The binder covered a patch of a nucleotide kinase from Bacillota, formed by the helix near the C-terminus, the tail beyond it and a neighboring loop. All structures and changes in binding described here were computed, and none was measured.

Target sequence: MKPLIFLNGPMGVGKSTVATILQQKFDRCAYLDGDWCYQVHPFRVTEESKALIIHNIAHLLDGYLRSPDVDLILFSWVMNKREIRNAVLSRMTERGKCLFVTLTASEETLRERFQKDIAAGLRTQDGFERALSYLPDYQADFGGLKLITDGRSPEECAETILNYIVSHRED

Starting minibinder, 72 residues: MVEKFELSEDVRIKAVRLAGKLFFLVELRIGDKKYAQFVIQGESKEEMTEEVVKKSKEEYIKKGIRPVIVEE

Folding the sequences together gives this model.
């Protein structure tokens, strides 16, 4: 079965940066950011929008799993509850070899990263407050690899995840 | 004189093909205990032997895993 890597973590932890570095270490590697599956204005959090996002994610992941042009899939999203990833998995009709990776950071590190992004116009104060509100949930055990990003470059994080993927390929 | 760091049975190497690439998973052990693991990307086992030896030596030194020999 094709590896399907779930890259979990709070907003601002560096999921997309790490994912794009990691993707470049492979041929035929797809990357899906769950946030791409809801580009709706205005942004709303309702049961209908959650259902739409999960549907779109599952549909795209199934497509990558079926395609002969894709050998490995990276999927990044904020999945601060196990129920969220379980909902994605339950909607999928194809099966991959799922590996779970959770990127975490201290509040101090997350604040520093967010302030830089806000100053650059890439993120908002409301986004930061949301990221902080989810941070306690990442104390839980999501299984797989938990990677603390404090004091590590995105390249170092990607290398750690690469080692995890390769070592579990033969399991 | 050239010194060579020889690989031992405590260094396990597995070739892994994944997503169009070749990786060498290197496991450093002392007895049955794993102390370190790293991955090297390359085209063949022969090409990677020198890099494996160099990085293995660096990892053992980093961990301080050199035994102290005590004569009785």
């Amino acid at each position: 079965m094709k590896p399907l890597i779930f890259l979990n973590g709070p907003m601002g932890v560096g999921k997309s940066t790490v994912a794009t570095i990691l993707q470049q270490k492979f041929d035929r590697c797809a990357y899906l950011d769950g946030d791409w599956c809801y580009q709706v204005h205005p942004f709303r959090v309702t049961e209908e929008s959650k259902a739409l996002i999960i549907h779109n994610i599952a549909h795209l992941l199934d497509g990558y799993l079926r395609s002969p042009d894709v050998d490995l899939i990276l999927f990044s999203w904020v999945m601060n509850k196990r129920e969220i990833r379980n909902a994605v998995l339950s909607r999928m009709t194809e099966r991959g070899k799922c590996l779970f990776v959770t990127l975490t950071a201290s509040e101090e590190t997350l604040r520093e990263r967010f302030q830089k992004d806000i100053a650059a116009g890439l993120r908002t104060q409301d986004g930061f407050e949301r990221a902080l509100s989810y941070l306690p949930d990442y104390q839980a055990d999501f299984g797989g690899l938990k990677l603390i990003t404090d004091g590590r470059s995105p390249e170092e994080c990607a290398e750690t995840i690469l080692n995890y993927i390769v070592s579990h390929r033969e399991d | 004189m050239v010194e060579k760091f020889e690989l031992s049975e405590d260094v396990r190497i597995k070739a892994v093909r994944l997503a169009g690439k070749l990786f060498f998973l290197v496991e450093l052990r002392i007895g049955d205990k794993k102390y370190a693991q790293f991955v090297i990307q390359g085209e063949s086992k022969e090409e990677m032997t020198e890099e494996v030896v160099k990085k293995s030596k660096e990892e053992y030194i980093k961990k301080g895993i050199r035994p102290v020999i005590v004569e009785e």

The binder's sheet laid Val16, Leu18, Phe23 and Val39 against a largely nonpolar area around target Phe26 and Val166. At its edges, binder Lys21 and Lys55 formed salt bridges with target Asp27 and Glu159, respectively. Every mutation below was in the binder, and each variant was built on and compared with the template, the best design up to that point.

## Variant 1

Val2→Ser was modeled, and it appeared to leave binding essentially unaffected. Neither side chain at this position in the first strand made lasting contact with the target. The template was unchanged.

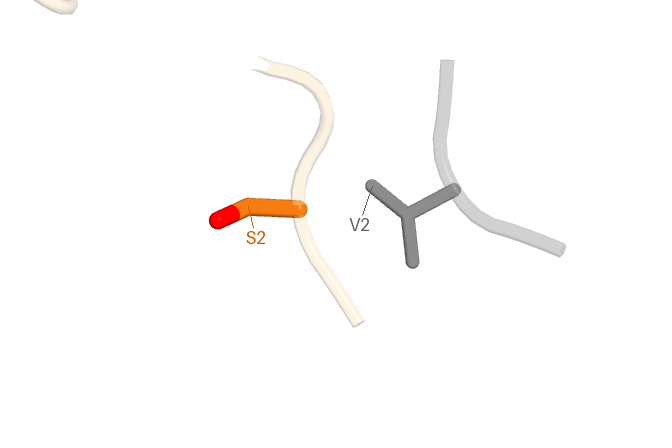
Val2→Ser, with the old binder laid onto the new pose and no target residue near enough to draw; close-ups show old side chains in gray, new ones in orange and target residues in blue. Dashes in these pictures mark polar contacts in a single prediction; the text counts only contacts that most of the models share.

## Variant 2

For Val2→Ser with Val39→Thr, predicted binding was higher. In the fourth strand, threonine kept valine's contacts with target Asn163 and Val166, and its hydroxyl added a hydrogen bond to Asn163. Since the serine alone had been neutral and still lay off the interface, threonine was the likely source of the gain. This variant became the template.

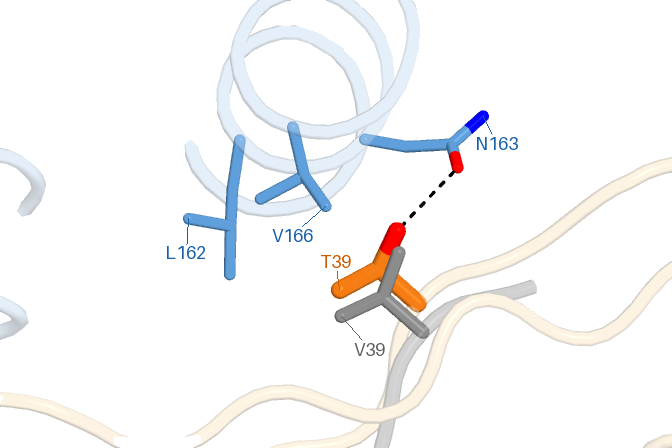
Val39→Thr with target Leu162, Asn163 and Val166.

## Variant 3

In terms of predicted binding, Ala19→Val was a large step backward. The alanine, in a loop, had rested against target Phe26 and made a backbone-to-backbone hydrogen bond with target Asp27. With valine, the complex could not be modeled reliably. A branched side chain may have been too bulky for so close an approach.

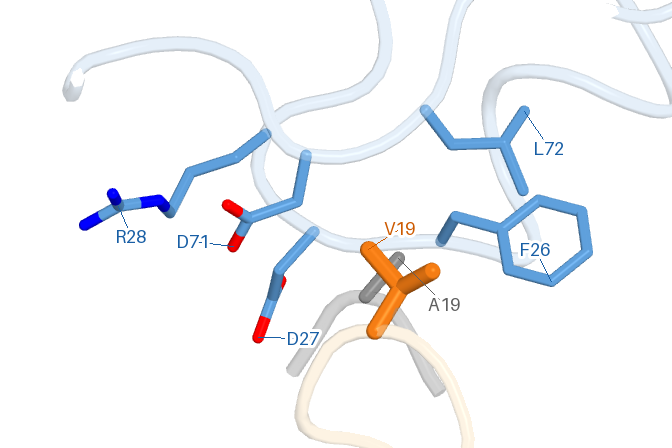
Ala19→Val with target Phe26, Asp27, Arg28, Asp71 and Leu72.

## Variant 4

Once Leu18→Gln, Lys21→Ser and Leu25→His were made, the modeled interaction was severely undermined, and the binder's placement became uncertain. Leu18 had nestled among target Pro3, Phe26, Leu72 and Arg169, Lys21 had paired with target Asp27, and Leu25 had touched target Ser167. Losing greasy contacts and a salt bridge together plausibly explained the drop, though no single mutation could be blamed.

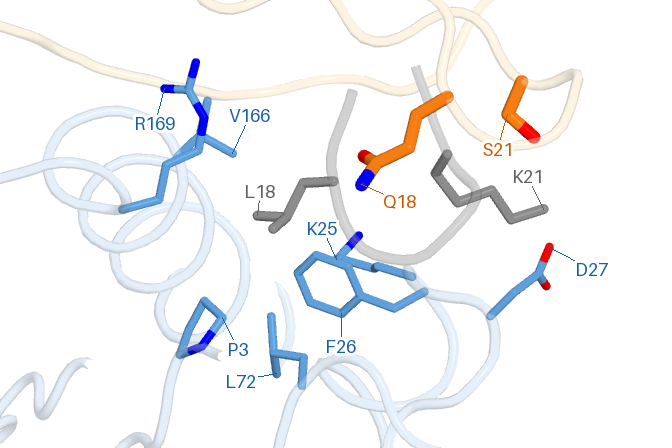
Leu18→Gln and Lys21→Ser, with the variant laid onto the earlier design's pose, near target Pro3, Phe26, Asp27 and Leu72.

## Variant 5

What Val16→Lys and Gln41→Lys produced was weaker predicted binding. Val16 had lain against target Val166 and Arg169, while Gln41 had hydrogen-bonded to the backbone of target Lys25. No trustworthy arrangement emerged for the variant. Both mutations put positive charge near basic target residues, so either could have contributed.

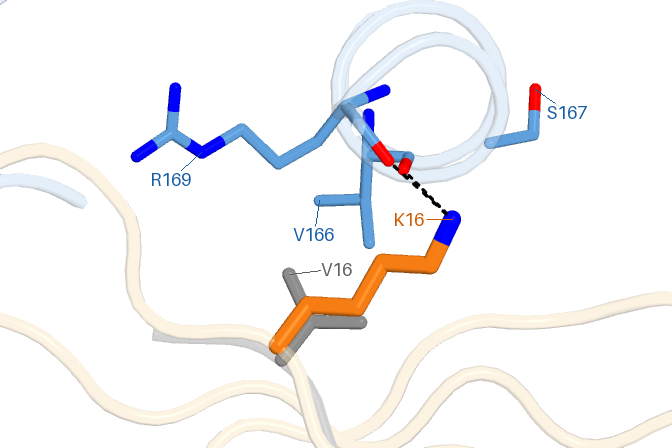
Val16→Lys with target Val166, Ser167 and Arg169.

## Variant 6

Lys21→His, Leu25→Ile and Phe38→Tyr were modeled together, and they appeared to impair binding greatly. In the template, Lys21 had contacted target Phe26 and Asp27, Leu25 had met target Ser167, and Phe38 had only grazed target Asn163. The variant's position on the target was unresolved. Histidine, shorter and mostly uncharged, would be a poor substitute in the salt bridge, but its share of the loss was unknown.

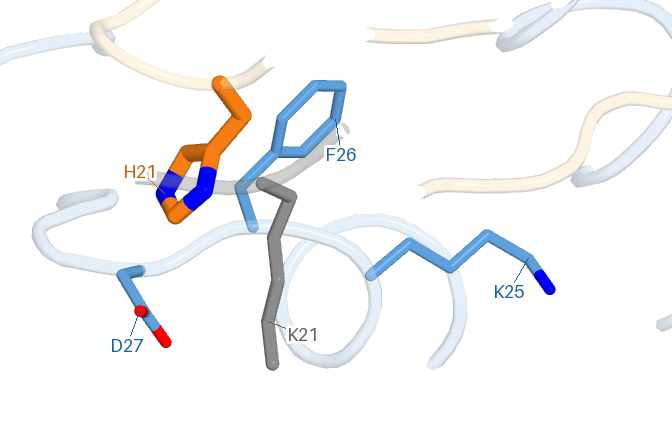
Lys21→His with target Lys25, Phe26 and Asp27.

## Variant 7

For Leu28→Arg, predicted binding was much higher. Neither residue at this third-strand position made sustained contact with the target, so the effect was presumably indirect.

Elsewhere, binder Ser2 gained a hydrogen bond to target Asp171, and binder Lys14 gained one to the backbone of target Arg169. Binder Gln37 traded its backbone bond to target Asn163 for a side-chain bond and let go of target Ser167, while binder Gln41 released target Lys25. These shifts did not clearly account for so large a gain. The variant became the template.

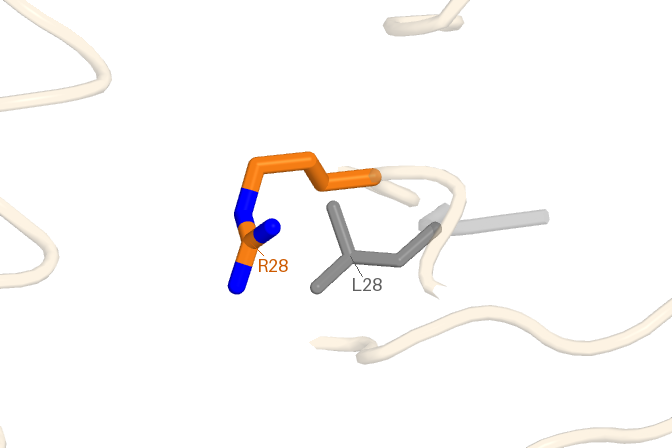
Leu28→Arg, with no target residue near enough to draw.

## Variant 8

In terms of modeled binding, Val68→Leu was a step backward. Valine, in the fifth strand, had brushed target Asn163, and leucine added only a glancing contact with target Thr160. The contacts did not explain the loss, although leucine's lower preference for strands may have mattered.

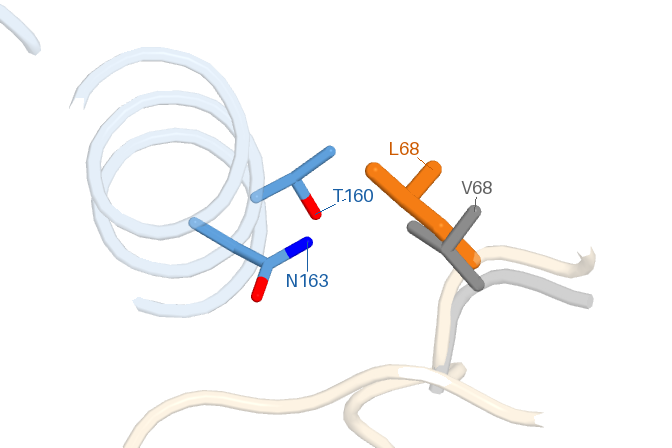
Val68→Leu with target Thr160 and Asn163.

## Variant 9

Once Lys21→Gln was made, the predicted interaction was undermined. Glutamine stayed against target Phe26 but replaced the salt bridge to target Asp27 with a neutral hydrogen bond, suggesting that the charge itself was useful. Binder Leu25 also reached target Asn163, while binder Gln37 lost its hydrogen bond there and binder Thr39 slipped off target Val166.

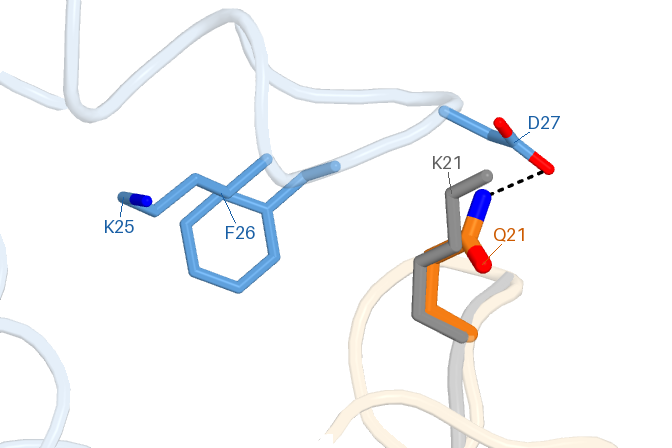
Lys21→Gln with target Lys25, Phe26 and Asp27.

## Variant 10

What Asp10→Asn, Lys14→Glu and Phe23→Met produced was weaker computed binding. Binder position 10 remained away from the target. Glu14 formed a salt bridge with target Arg169 in place of lysine's bond to its backbone, and Met23 kept phenylalanine's contacts with target Phe26, Leu162 and Val166. However, binder Leu18 lost contact with Arg169, and binder Ser2 lost its bond to target Asp171. The new charge pair did not ensure a gain, and the cause of the loss was not isolated.

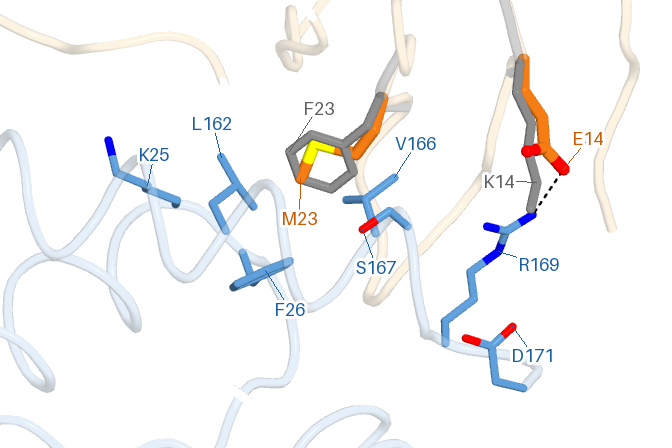
Phe23→Met and Lys14→Glu with target Phe26, Leu162, Val166 and Arg169.

## Variant 11

Glu27→Arg was modeled, and it appeared to enhance binding. This third-strand position had no persistent target contact before or after. Elsewhere, binder Lys14 bonded to the backbone of target Ser167, the backbone of binder Arg66 bonded to target Glu156, and binder Val68 settled against target Thr160. The binder's Ser2 and Thr39 lost contact with target Asp171 and Val166, respectively.

Added positive charge may have suited the acidic target helix, but the contacts offered no direct explanation. This variant became the template.

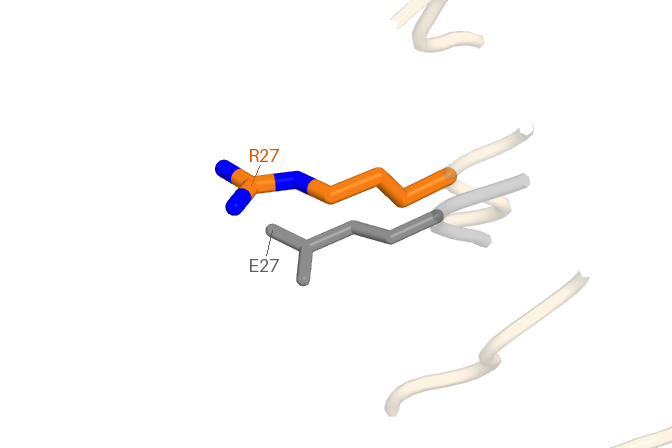
Glu27→Arg, with no target residue near enough to draw.

## Variant 12

For Ile13→Val, Thr39→Val and Tyr60→Lys, predicted binding was higher. Binder position 13 stayed off the interface. Val39 gave up threonine's hydrogen bond but fitted against target Leu162, Asn163 and Val166, and binder Gln37 regained its backbone bond to Asn163. In the binder's helix, Lys60 formed a salt bridge with target Glu159, which tyrosine had merely leaned against.

Either the packing or the charge pair could have helped, so this did not establish valine as better than threonine. All three mutations entered the template.

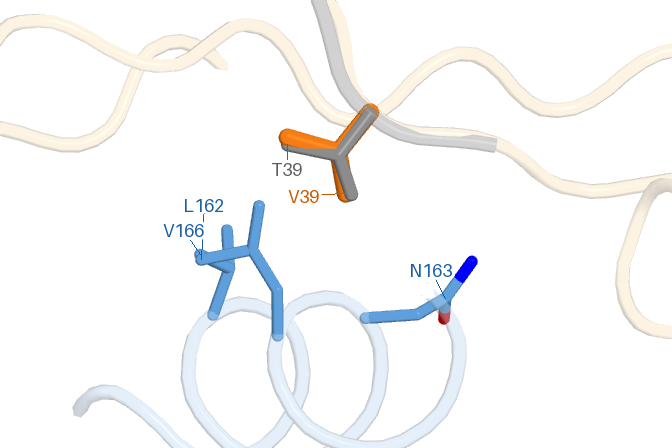
Thr39→Val with target Leu162, Asn163 and Val166.

## Variant 13

In terms of predicted binding, Lys21→Ala with Arg66→Glu was a major step backward. Ala21 only skimmed target Lys25 and Phe26, without a salt bridge to target Asp27. Arg66, in a loop, had paired with target Glu156 and bonded to the backbone of target Gly151, despite the like charge of target Arg152 nearby. Glu66 held none of these contacts, perhaps because Glu156 repelled it.

Binder Ile65 and Val68 also came away from the target helix, and new hydrogen bonds elsewhere did not compensate. Both ends of the interface had changed, so the loss could not be apportioned.

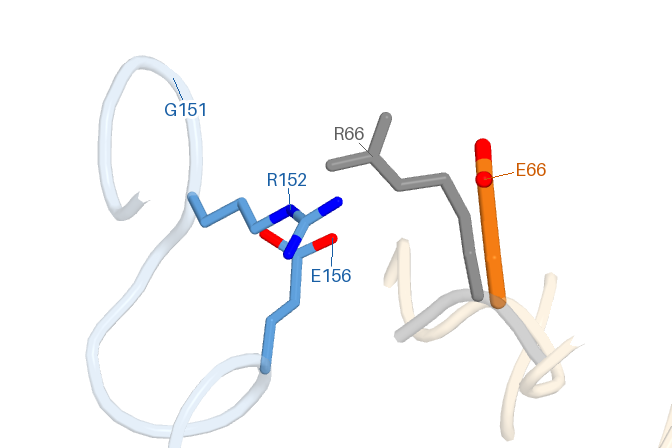
Arg66→Glu with target Gly151, Arg152 and Glu156.

## Variant 14

Once Phe23→Val was made, the modeled interaction was largely preserved. The smaller side chain kept target Val166 but no longer reached target Phe26 or Leu162, and binder Leu18 and Val39 also lost some packing. New backbone-directed hydrogen bonds, from binder Lys14 to target Val166 and from binder Ala19 to target Arg28, may have offset this. The template kept phenylalanine.

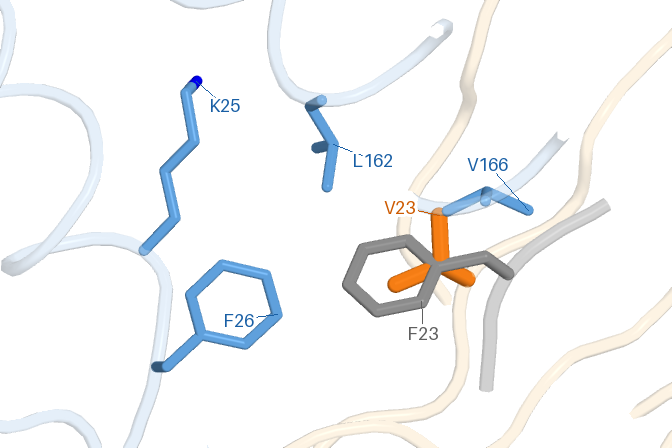
Phe23→Val with target Phe26, Leu162 and Val166.

## Variant 15

What Gln37→Trp produced was much weaker predicted binding. From the fourth strand, glutamine had gripped target Asn163 through side-chain and backbone hydrogen bonds, whereas tryptophan hardly reached it. Binder Val39 and Val68 also lost contact with target Val166 and Thr160, respectively. The bulky ring probably disturbed how the sheet sat on the helix.

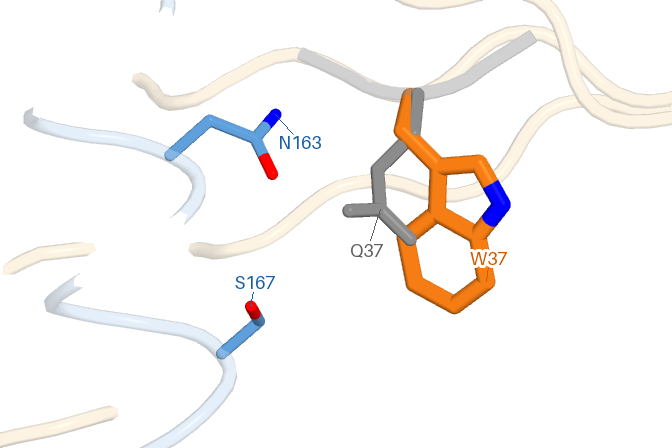
Gln37→Trp with target Asn163 and Ser167.

## Variant 16

Met1→Lys was modeled, and it appeared to make little difference to binding. The terminal methionine had only fleetingly met target Asp171, and lysine formed no stable contact despite its complementary charge. The template stayed as it was.

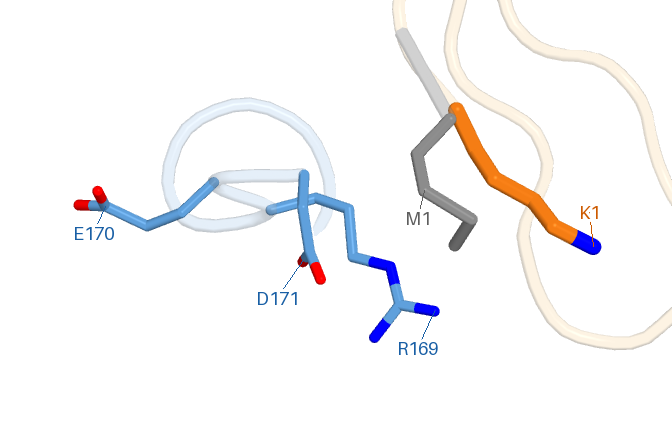
Met1→Lys with target Arg169, Glu170 and Asp171.

## Variant 17

For Lys21→Leu, predicted binding was lower. Leucine still lay against target Phe26 and Asp27 but could not form the salt bridge. As with glutamine, contact without a positive charge seemed insufficient.

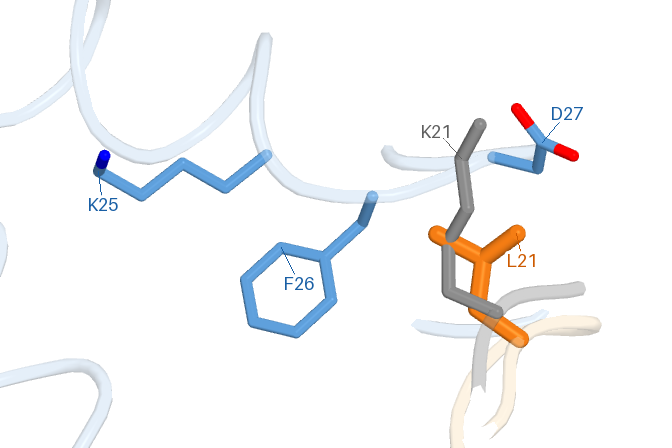
Lys21→Leu with target Lys25, Phe26 and Asp27.

## The final design

The best design was variant 12, which carried Val2→Ser, Ile13→Val, Glu27→Arg, Leu28→Arg and Tyr60→Lys, with position 39 back at valine. Its interface was modeled with confidence, and its predicted binding was far better than that of the starting design.

Final sequence: MSEKFELSEDVRVKAVRLAGKLFFLVRRRIGDKKYAQFVIQGESKEEMTEEVVKKSKEEKIKKGIRPVIVEE

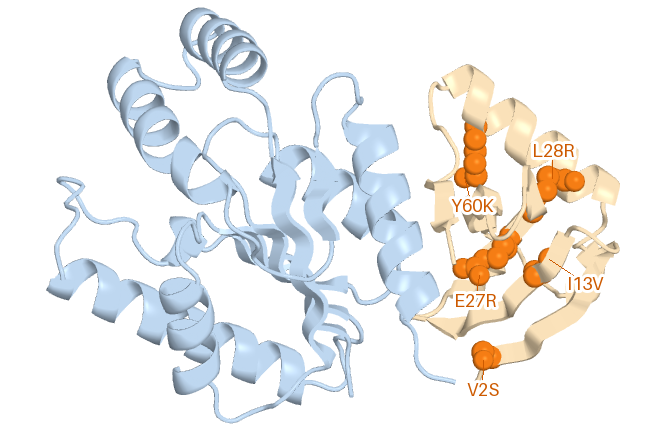
The whole final complex, with the target in pale blue, the binder in pale orange and side chains that differ from the start as orange spheres.

## What the target wanted

The predictions favored a nonpolar center, with binder Val16, Leu18 and Phe23 covering the area around target Phe26, Leu162 and Val166. Binder position 23 tolerated valine, and position 39 accommodated valine or threonine. Close approaches called for a small Ala19 beside target Phe26 and Asp27, and a hydrogen-bonding Gln37 at target Asn163.

Around that center, the predictions favored positive charges facing the target's acids. Binder Lys21 opposite target Asp27 had the clearest support, while binder Lys60 at target Glu159 and binder Arg66 at target Glu156 were tested only in combinations. Arginines at binder positions 27 and 28 improved predicted binding without steady target contact.

The changes to avoid, by these predictions, were added bulk at binder positions 19, 37 and 68, and removal of the charge at position 21. On less direct evidence, so were polar replacements for binder Val16 or Leu18 and an acid at position 66.